# Nanobody variants against a WYL domain-containing protein

Target, a WYL domain-containing protein: MGLDVVLYRLLHSGSGPRRSSSYATVQVVADPHDVLVGLLQRVRGGGRTPLLDRLDPGGELVVAVEQVPGLLAELRWLGELTVSPAEAEQVRRLVALARRCLRDHDAALRFEGD

Starting nanobody, numbered sequentially along the chain: QVQLVESGGGMVQPGGSLRLSCAASGFTFSDYYMSWVRRAPGKGPEWVSVIRKRSNRASYADSVEGRFTISRDNAKNTLYLQMNSLKPEDTALYYCARIPMDPDNDPMYWGQGTQVTVSS

Folding the sequences together gives this model.
């Protein structure tokens, strides 16, 4: 069971009254060693990951750009608690994705359970 | 080297159907989300559909949902877009895209596109 994290952006096409919008997936961070769910379970309910605690098993969590600084704080704290190279690398990749979300215009993140 | 080659485009009347294909090579196809993006004349890029690494989950833009179906065959390294009930507003250059899966070392790749033209 993998927990992918998706960066997406609002795309616009056309101009004037016929303008359309869509949300495009532009980056994914997969969890090839299935480590994130276990890490989150170890810290859930402890008061240090209130944003990530909202993630439903097998569901989705949308993180708007204004919430991303809080997500970064939670991810950095998770990085102090990793117990394997795979966990540490996964947290590092999520930090990089969150930083990209802050740099990109009209971006947001979605955690996708499967 | 990563290659994505789209095919199956052409001219069709409104209400018709086309099936687009995207042949992928140079990477492990089953590790990647894949997407269709289109560019209509005078417009910027518009996301059409995305499919997860396995073919069990896909998402569609509102403008095509119910008419278009994305699918993939990981054994053949091929992505598909079945387009039914085509409308003139579906006229565009359609691109197959590989979604980056590593923020540090994994750029977006696109094919050259295949033209779809819907006119009476």
């Amino acid at each position: 069971m993998g927990l992918d994290v998706v960066l997406y952006r609002l795309l616009h096409s056309g101009s004037g009254p016929r303008r359309s919008s869509s949300y495009a997936t532009v980056q994914v961070v997969a969890d090839p060693h299935d480590v994130l769910v276990g890490l989150l379970q170890r810290v859930r309910g402890g008061g240090r990951t209130p944003l990530l605690d909202r993630l439903d098993p097998g569901g989705e969590l949308v993180v708007a750009v204004e919430q991303v600084p809080g997500l970064l704080a939670e991810l950095r704290w998770l990085g102090e608690l990793t117990v394997s190279p795979a966990e540490a690398e996964q947290v590092r990749r999520l930090v990089a994705l969150a930083r990209r979300c802050l740099r990109d215009h009209d971006a947001a993140l979605r955690f996708e359970g499967d | 080297q990563v290659q994505l080659v789209e095919s199956g485009g052409g001219m069709v009347q409104p209400g018709g159907s086309l099936r687009l294909s995207c042949a992928a090579s140079g990477f492990t196809f089953s590790d990647y989300y894949m997407s269709w993006v289109r560019r209509a004349p005078g417009k910027g890029p518009e996301w059409v559909s995305v499919i997860r690494k396995r073919s069990n989950r896909a998402s569609y833009a509102d403008s095509v949902e119910g008419r278009f179906t994305i699918s993939r065959d990981n054994a053949k390294n091929t992505l598909y877009l079945q387009m039914n009930s085509l409308k003139p507003e579906d006229t565009a250059l359609y691109y197959c895209a590989r979604i980056p899966m590593d923020p540090d070392n994994d750029p977006m790749y696109w094919g050259q596109g295949t033209q779809v033209t819907v006119s009476s």

Every structure and every effect on binding here is predicted by computation, and none is measured.

## 1. M101L and D102T

With M101L and D102T in the binder's CDR3 loop, predicted affinity falls sharply. In the starting design, Met101 rests against target Val28 and Ala30, while Asp102 only grazes target Gln27, Val28 and Arg93. The variant has no reliable placement on the target, so its contacts cannot show which replacement is responsible. The starting design remains the parent.

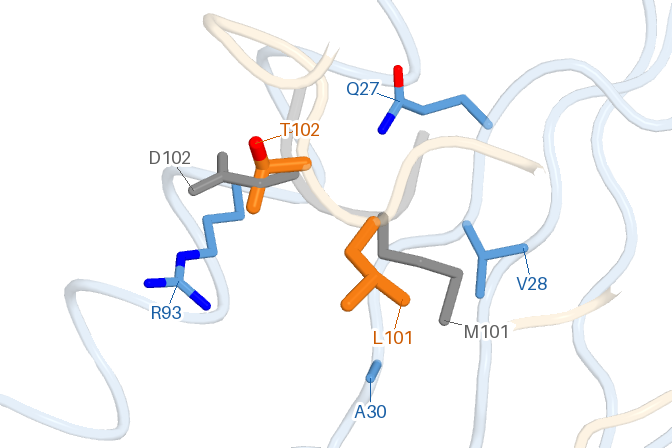
M101L and D102T near target Gln27, Val28, Ala30 and Arg93, with old side chains gray, new ones orange and target residues blue. Each close-up shows one of several predicted models, with close polar atoms joined by dashes; the discussion ignores those that don't recur across predictions.

## 2. P100H and D104E

The CDR3 pair P100H and D104E brings a large fall in predicted affinity and is dropped. The backbone of binder Pro100 hydrogen-bonds to target Gln27 and to the backbone of target Val28, and binder Asp104 forms a salt bridge with target Arg92. No dependable complex emerges for the variant. Glutamate keeps the charge but adds length, and histidine removes proline's backbone restraint; either could matter.

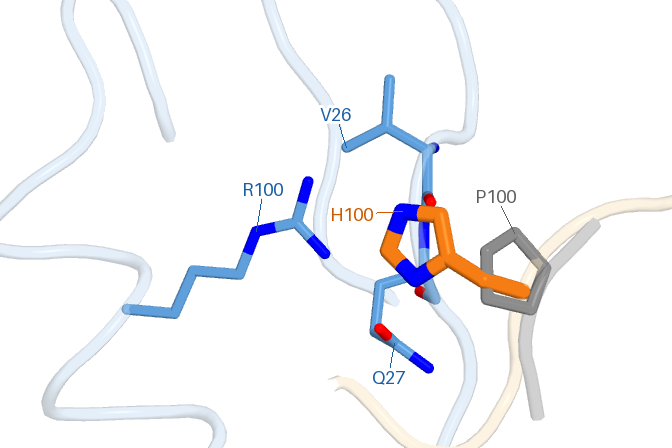
P100H laid onto the parent's pose, beside target Val26, Gln27 and Arg100.

## 3. D106P

D106P, further along CDR3, makes predicted affinity rise. Asp106 has no consistent partner on the target, and Pro106 only brushes target Gln27 and Arg100. Such light contact hardly explains the gain, though proline may help by limiting the shapes the loop can take. This variant becomes the parent.

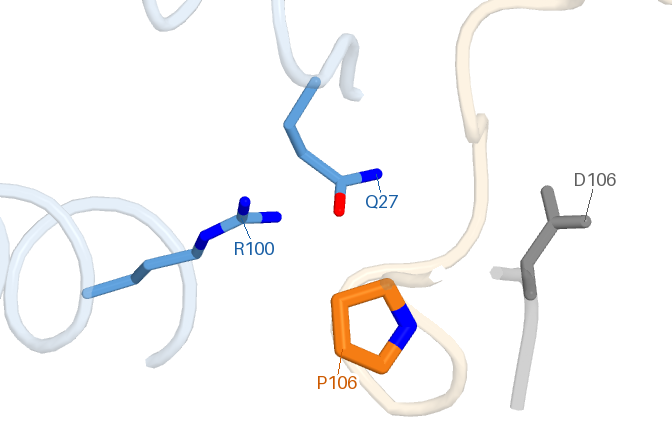
D106P near target Gln27 and Arg100, with the old binder laid onto the new pose.

## 4. M101Y and P106L

When M101Y and P106L enter CDR3 together, predicted affinity falls steeply. The parent's Met101 lies against target Val28, and its Pro106 skims target Gln27 and Arg100; the variant's binding position is uncertain. A rigid aromatic ring may fit less well than flexible methionine, or leucine may loosen the loop. Neither replacement is kept.

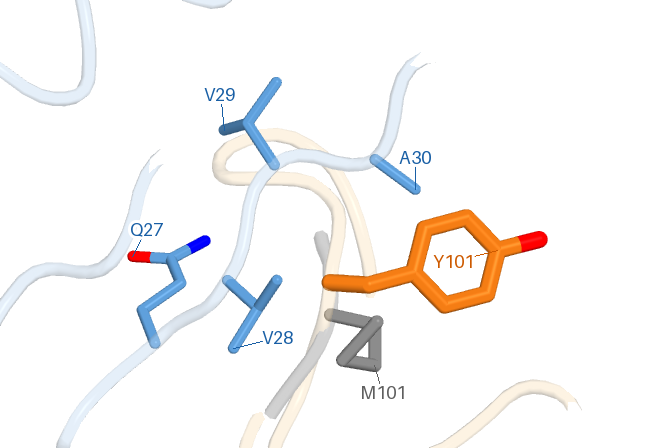
M101Y beside target Gln27, Val28, Val29 and Ala30.

## 5. P100Y and P103Q

P100Y and P103Q remove two CDR3 prolines, and predicted affinity falls far below that of the parent, which is retained. Binder Pro100 sits against target Val26 as well as making its backbone hydrogen bonds. Binder Pro103 nestles between Val29 on a target strand and Arg93 and Ala96 on a target helix. The variant cannot be placed with confidence, perhaps because it gives up both loop stiffness and compact nonpolar surface.

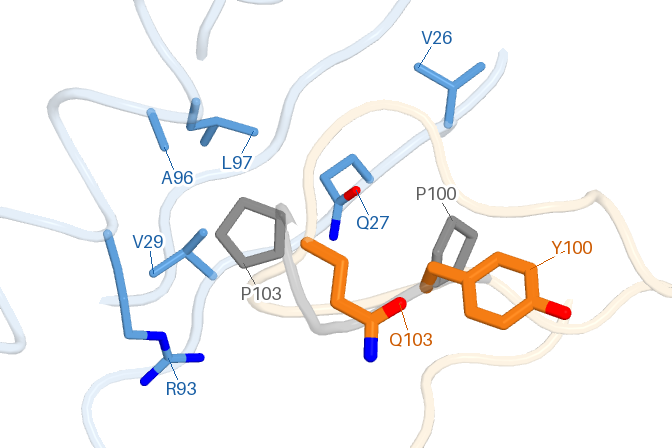
P100Y and P103Q laid onto the parent's pose, among target Val26, Gln27, Val29, Arg93 and Ala96.

## 6. I99R and P100Y

Combining I99R with P100Y causes a heavy fall in predicted affinity, so the parent stands. Its Ile99 and Pro100 follow the target strand from Thr25 to Val28, with Ile99 pressed against Thr25 and Gln27. Arginine would bring a charge to this uncharged stretch. However, the variant yields no trustworthy arrangement, and P100Y alone might account for the loss.

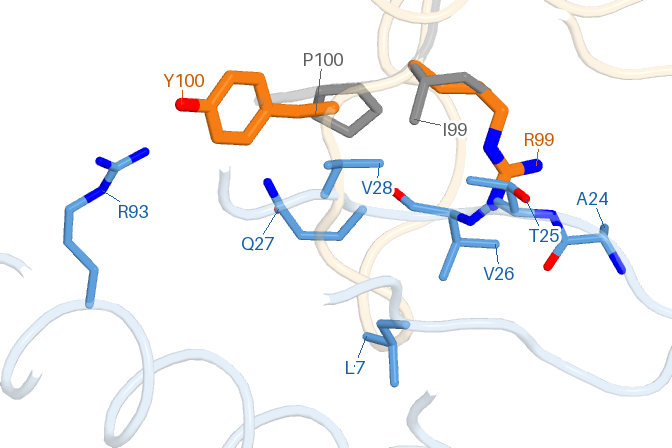
I99R and P100Y laid onto the parent's pose, along target Ala24 through Val28.

## 7. P100R and P103N

With P100R and P103N, predicted affinity falls by a wide margin. The parent's two proline rings meet target Val26, Val29, Arg93 and Ala96, whereas the new residues have no reliably modelled contacts. Flexible polar side chains plausibly suit these largely nonpolar patches poorly, although the two effects cannot be separated. Both prolines stay.

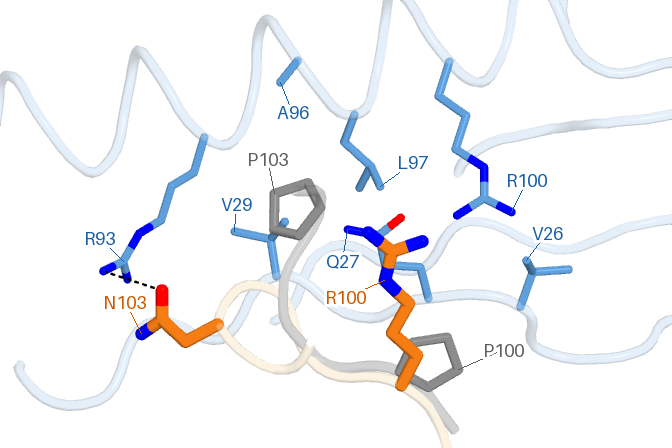
P100R and P103N near target Val26, Gln27, Val29, Arg93 and Ala96.

## 8. R57Y

The single CDR2 replacement R57Y produces a large fall in predicted affinity. Binder Arg57 makes only glancing contact with Gly113 in a target loop, yet with tyrosine the whole binder lacks a well-defined position. The old contact does not explain so large an effect; an aromatic ring may be hard to accommodate here. The parent is unchanged.

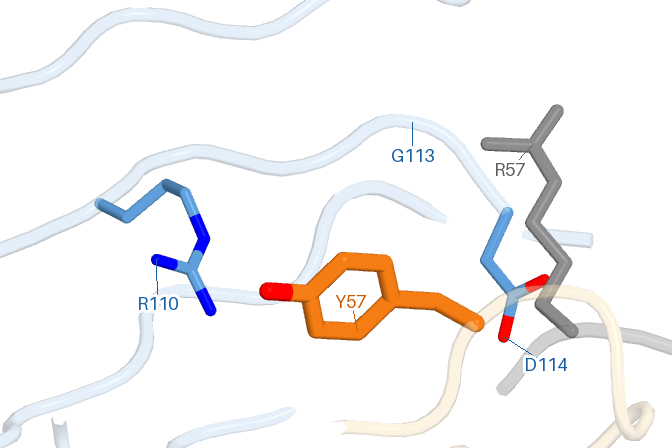
R57Y beside target Arg110, Gly113 and Asp114.

## 9. P100M

P100M is made alone in CDR3, and predicted affinity falls sharply. Proline's packing against target Val26 and its backbone bonds to target Gln27 and Val28 give way to an uncertain complex. Methionine is also nonpolar, which suggests that proline's shape or backbone restraint matters beyond hydrophobicity. The parent keeps Pro100.

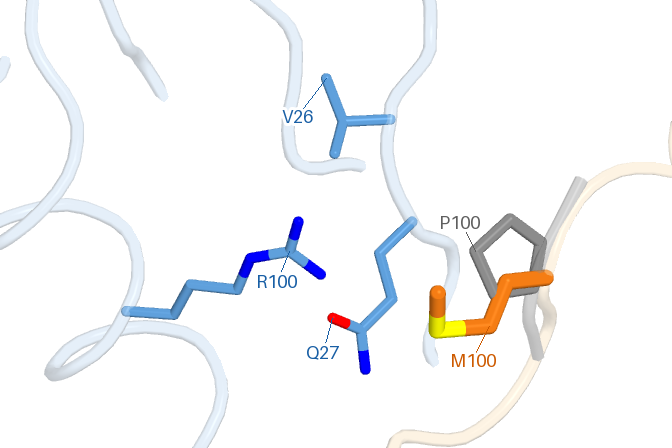
P100M near target Val26, Gln27 and Arg100.

## 10. K53Y

With K53Y in CDR2, predicted affinity rises. Binder Lys53 forms a salt bridge with target Asp4 in the starting design, but in the parent it only grazes target Asp4 and Ala30. Tyr53 settles against Ala30, probably because its ring offers a broader surface to the alanine methyl group. K53Y is carried forward alongside D106P.

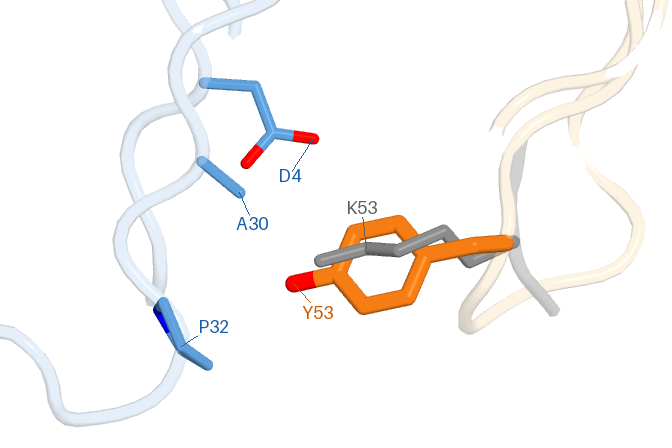
K53Y beside target Asp4, Ala30 and Pro32.

## 11. R57Q and P107R

R57Q in CDR2 and P107R in CDR3 together give a rise in predicted affinity. In the current parent, Arg57 hydrogen-bonds to the backbone of target Gly113, whereas Gln57 merely brushes target Asp114. Neither proline nor arginine at binder position 107 holds a lasting target contact.

Elsewhere, binder Tyr53 trades its packing against target Ala30 for a hydrogen bond to target Asp4. That shift may contribute, but the gain cannot be assigned to either replacement. Both pass into the new parent.

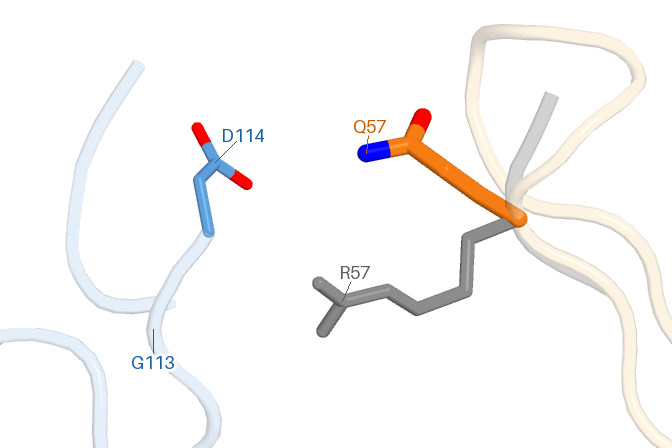
R57Q near target Gly113 and Asp114.

## 12. Y53H and M108S

Y53H in CDR2 is paired with M108S in CDR3, and predicted affinity falls. Binder Tyr53 both leans on and hydrogen-bonds to target Asp4, while the shorter His53 only skims target Asp4 and Ala30. Binder Met108 covers target Val26, which Ser108 does not, and binder Pro100 loses its Val26 contact too. Reduced reach at either site could explain the decline, and the variant is set aside.

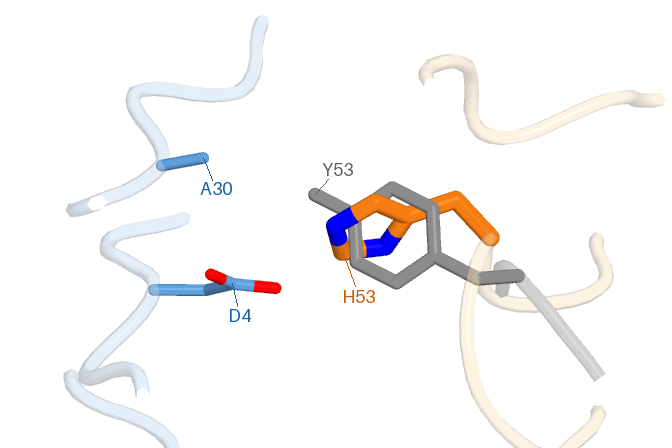
Y53H beside target Asp4 and Ala30.

## 13. Y53K and D102Q

Y53K restores the starting lysine while D102Q alters CDR3, and predicted affinity falls steeply. The parent's Tyr53 hydrogen-bonds to target Asp4, and its Asp102 lightly touches target Gln27 and Val28; the variant has no credible placement. Earlier parents accommodate Lys53, so D102Q or the combination may be involved. The parent stays as it is.

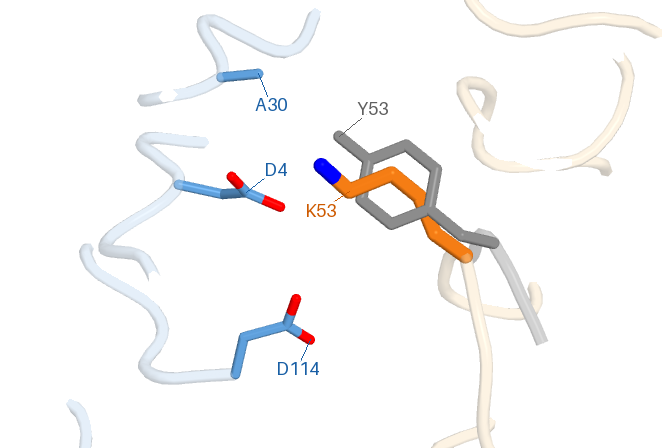
Y53K near target Asp4, Ala30 and Asp114.

## 14. D102L

On its own, D102L leads to a large fall in predicted affinity. Unlike the lightly engaged aspartate, Leu102 packs against target Gln27 and Val29 and makes a backbone-to-backbone hydrogen bond with target Val28. Meanwhile, binder Ile99 loses target Gln27, and binder Pro100 loses both its packing against target Val26 and its bond to Gln27. The new contacts seem to come at the cost of the neighbouring residues' fit, and Asp102 is retained.

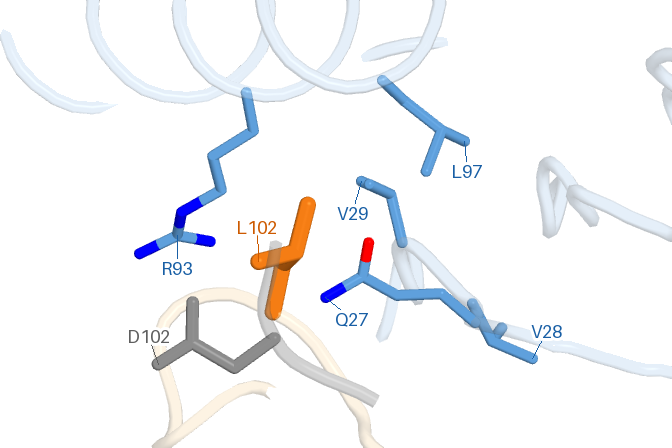
D102L among target Gln27, Val28, Val29, Arg93 and Leu97.

## 15. P100L

P100L puts leucine into CDR3, and predicted affinity falls far. Leu100 preserves packing against target Gln27 and the backbone bond with target Val28, but lacks proline's Val26 contact and Gln27 hydrogen bond. Binder Pro103 also loses target Val29 and Ala96, and binder Met108 loses target Val26, although binder Val50 gains target Thr25. These scattered losses suggest that Pro100, which is kept, organizes much of the loop.

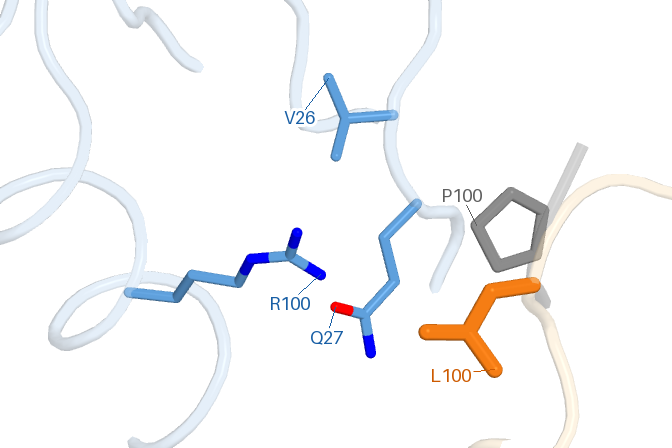
P100L beside target Val26, Gln27 and Arg100.

## 16. P100D

After P100D, predicted affinity falls heavily, and the replacement is discarded. Proline fits against target Val26 and Gln27 while bonding to that strand, but the aspartate variant finds no convincing position. A charge beside valine may be unfavorable, though the losses with methionine and leucine point to the missing ring as the shared cause.

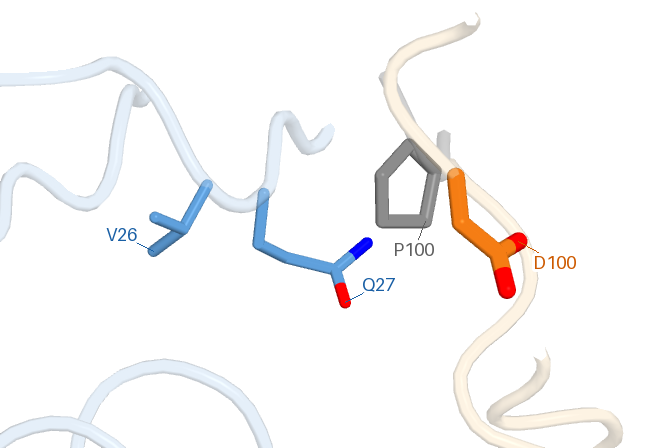
P100D laid onto the parent's pose, near target Val26 and Gln27.

## 17. M101W

M101W enlarges a CDR3 side chain, with a sharp fall in predicted affinity. Met101 rests on target Val28, whereas Trp101 lies against Arg93 on the target helix. Binder Met108 loses target Val26, while binder Val50 and Ile99 gain target Thr25 and Val26, respectively. Binder Asp104 also no longer sits near the like-charged target Glu89. These apparent benefits do not compensate, possibly because the bulky ring cannot take methionine's place on Val28. Met101 stays.

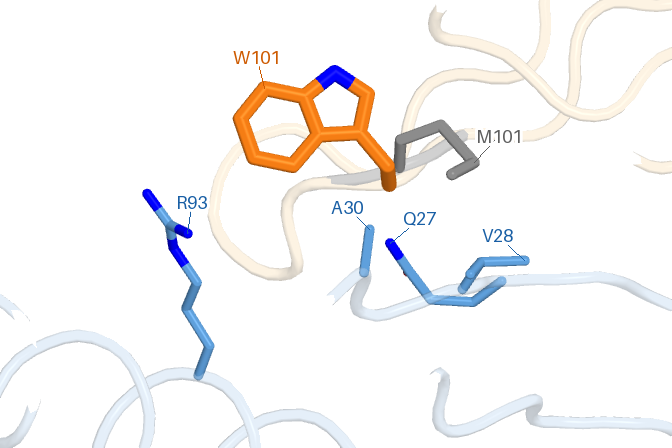
M101W near target Gln27, Val28, Ala30 and Arg93.

## 18. I99S

With I99S near the start of CDR3, predicted affinity falls greatly. Ile99 spans target Thr25 and Gln27, but small, polar Ser99 scarcely reaches Thr25, and binder Met108 loses target Val26. Isoleucine's nonpolar bulk probably helps seat the loop against the strand. The parent is retained.

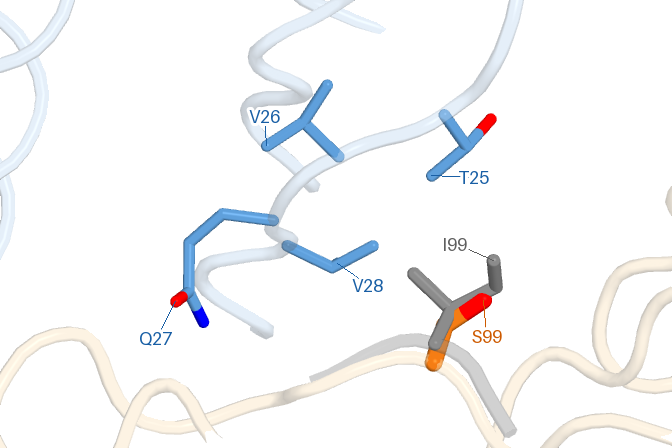
I99S beside target Thr25, Val26, Gln27 and Val28.

## The resulting design

Variant 11 is the best overall, carrying K53Y, R57Q, D106P and P107R. Its predicted affinity is far above that of the starting design, and its interface is modelled with confidence.

Final sequence: QVQLVESGGGMVQPGGSLRLSCAASGFTFSDYYMSWVRRAPGKGPEWVSVIRYRSNQASYADSVEGRFTISRDNAKNTLYLQMNSLKPEDTALYYCARIPMDPDNPRMYWGQGTQVTVSS

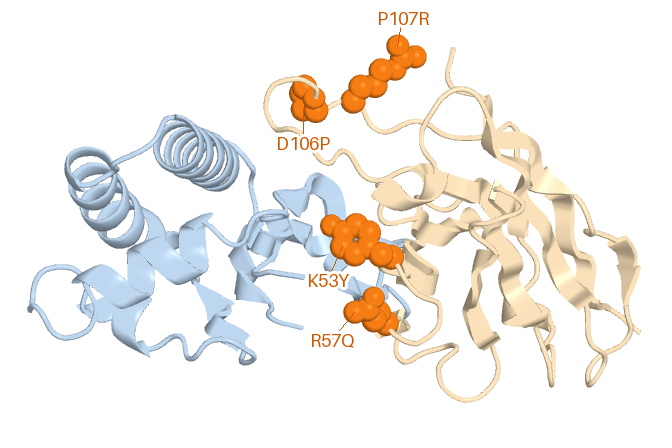
The whole final complex, with the target pale blue, the binder pale orange and side chains that differ from the start as orange spheres.

## What this target wants from a binder

The predictions favor a CDR3 that fits closely along the target strand from Thr25 to Val29. On the binder, this means branched, nonpolar Ile99, rigid Pro100 with its backbone hydrogen bonds, and flexible, nonpolar Met101 against target Val28. Binder Met108 covers target Val26, Pro103 bridges the target's strand and helix, and Asp104 pairs with target Arg92, though no variant isolates these three. Proline is favored over aspartate at binder position 106 despite little direct contact.

The target's acidic patch is met by hydrogen-bond donors and positive charge. Binder Tyr33 and Tyr53 bond to target Asp4, and binder Arg52 forms salt bridges with target Asp4, Glu112 and Asp114. In the binder framework, Trp47 adds aromatic packing against target Ser22 through Ala24. Of these binder positions only 53 is varied, and tyrosine is preferred to lysine. Binder Gln57 and Arg107 are supported only as a pair.

The predictions argue against replacing binder Pro100, shrinking Ile99 to serine, or introducing tryptophan at 101, leucine at 102 or tyrosine at 57. They favor preserving the fit of the whole loop over adding contacts at a single residue.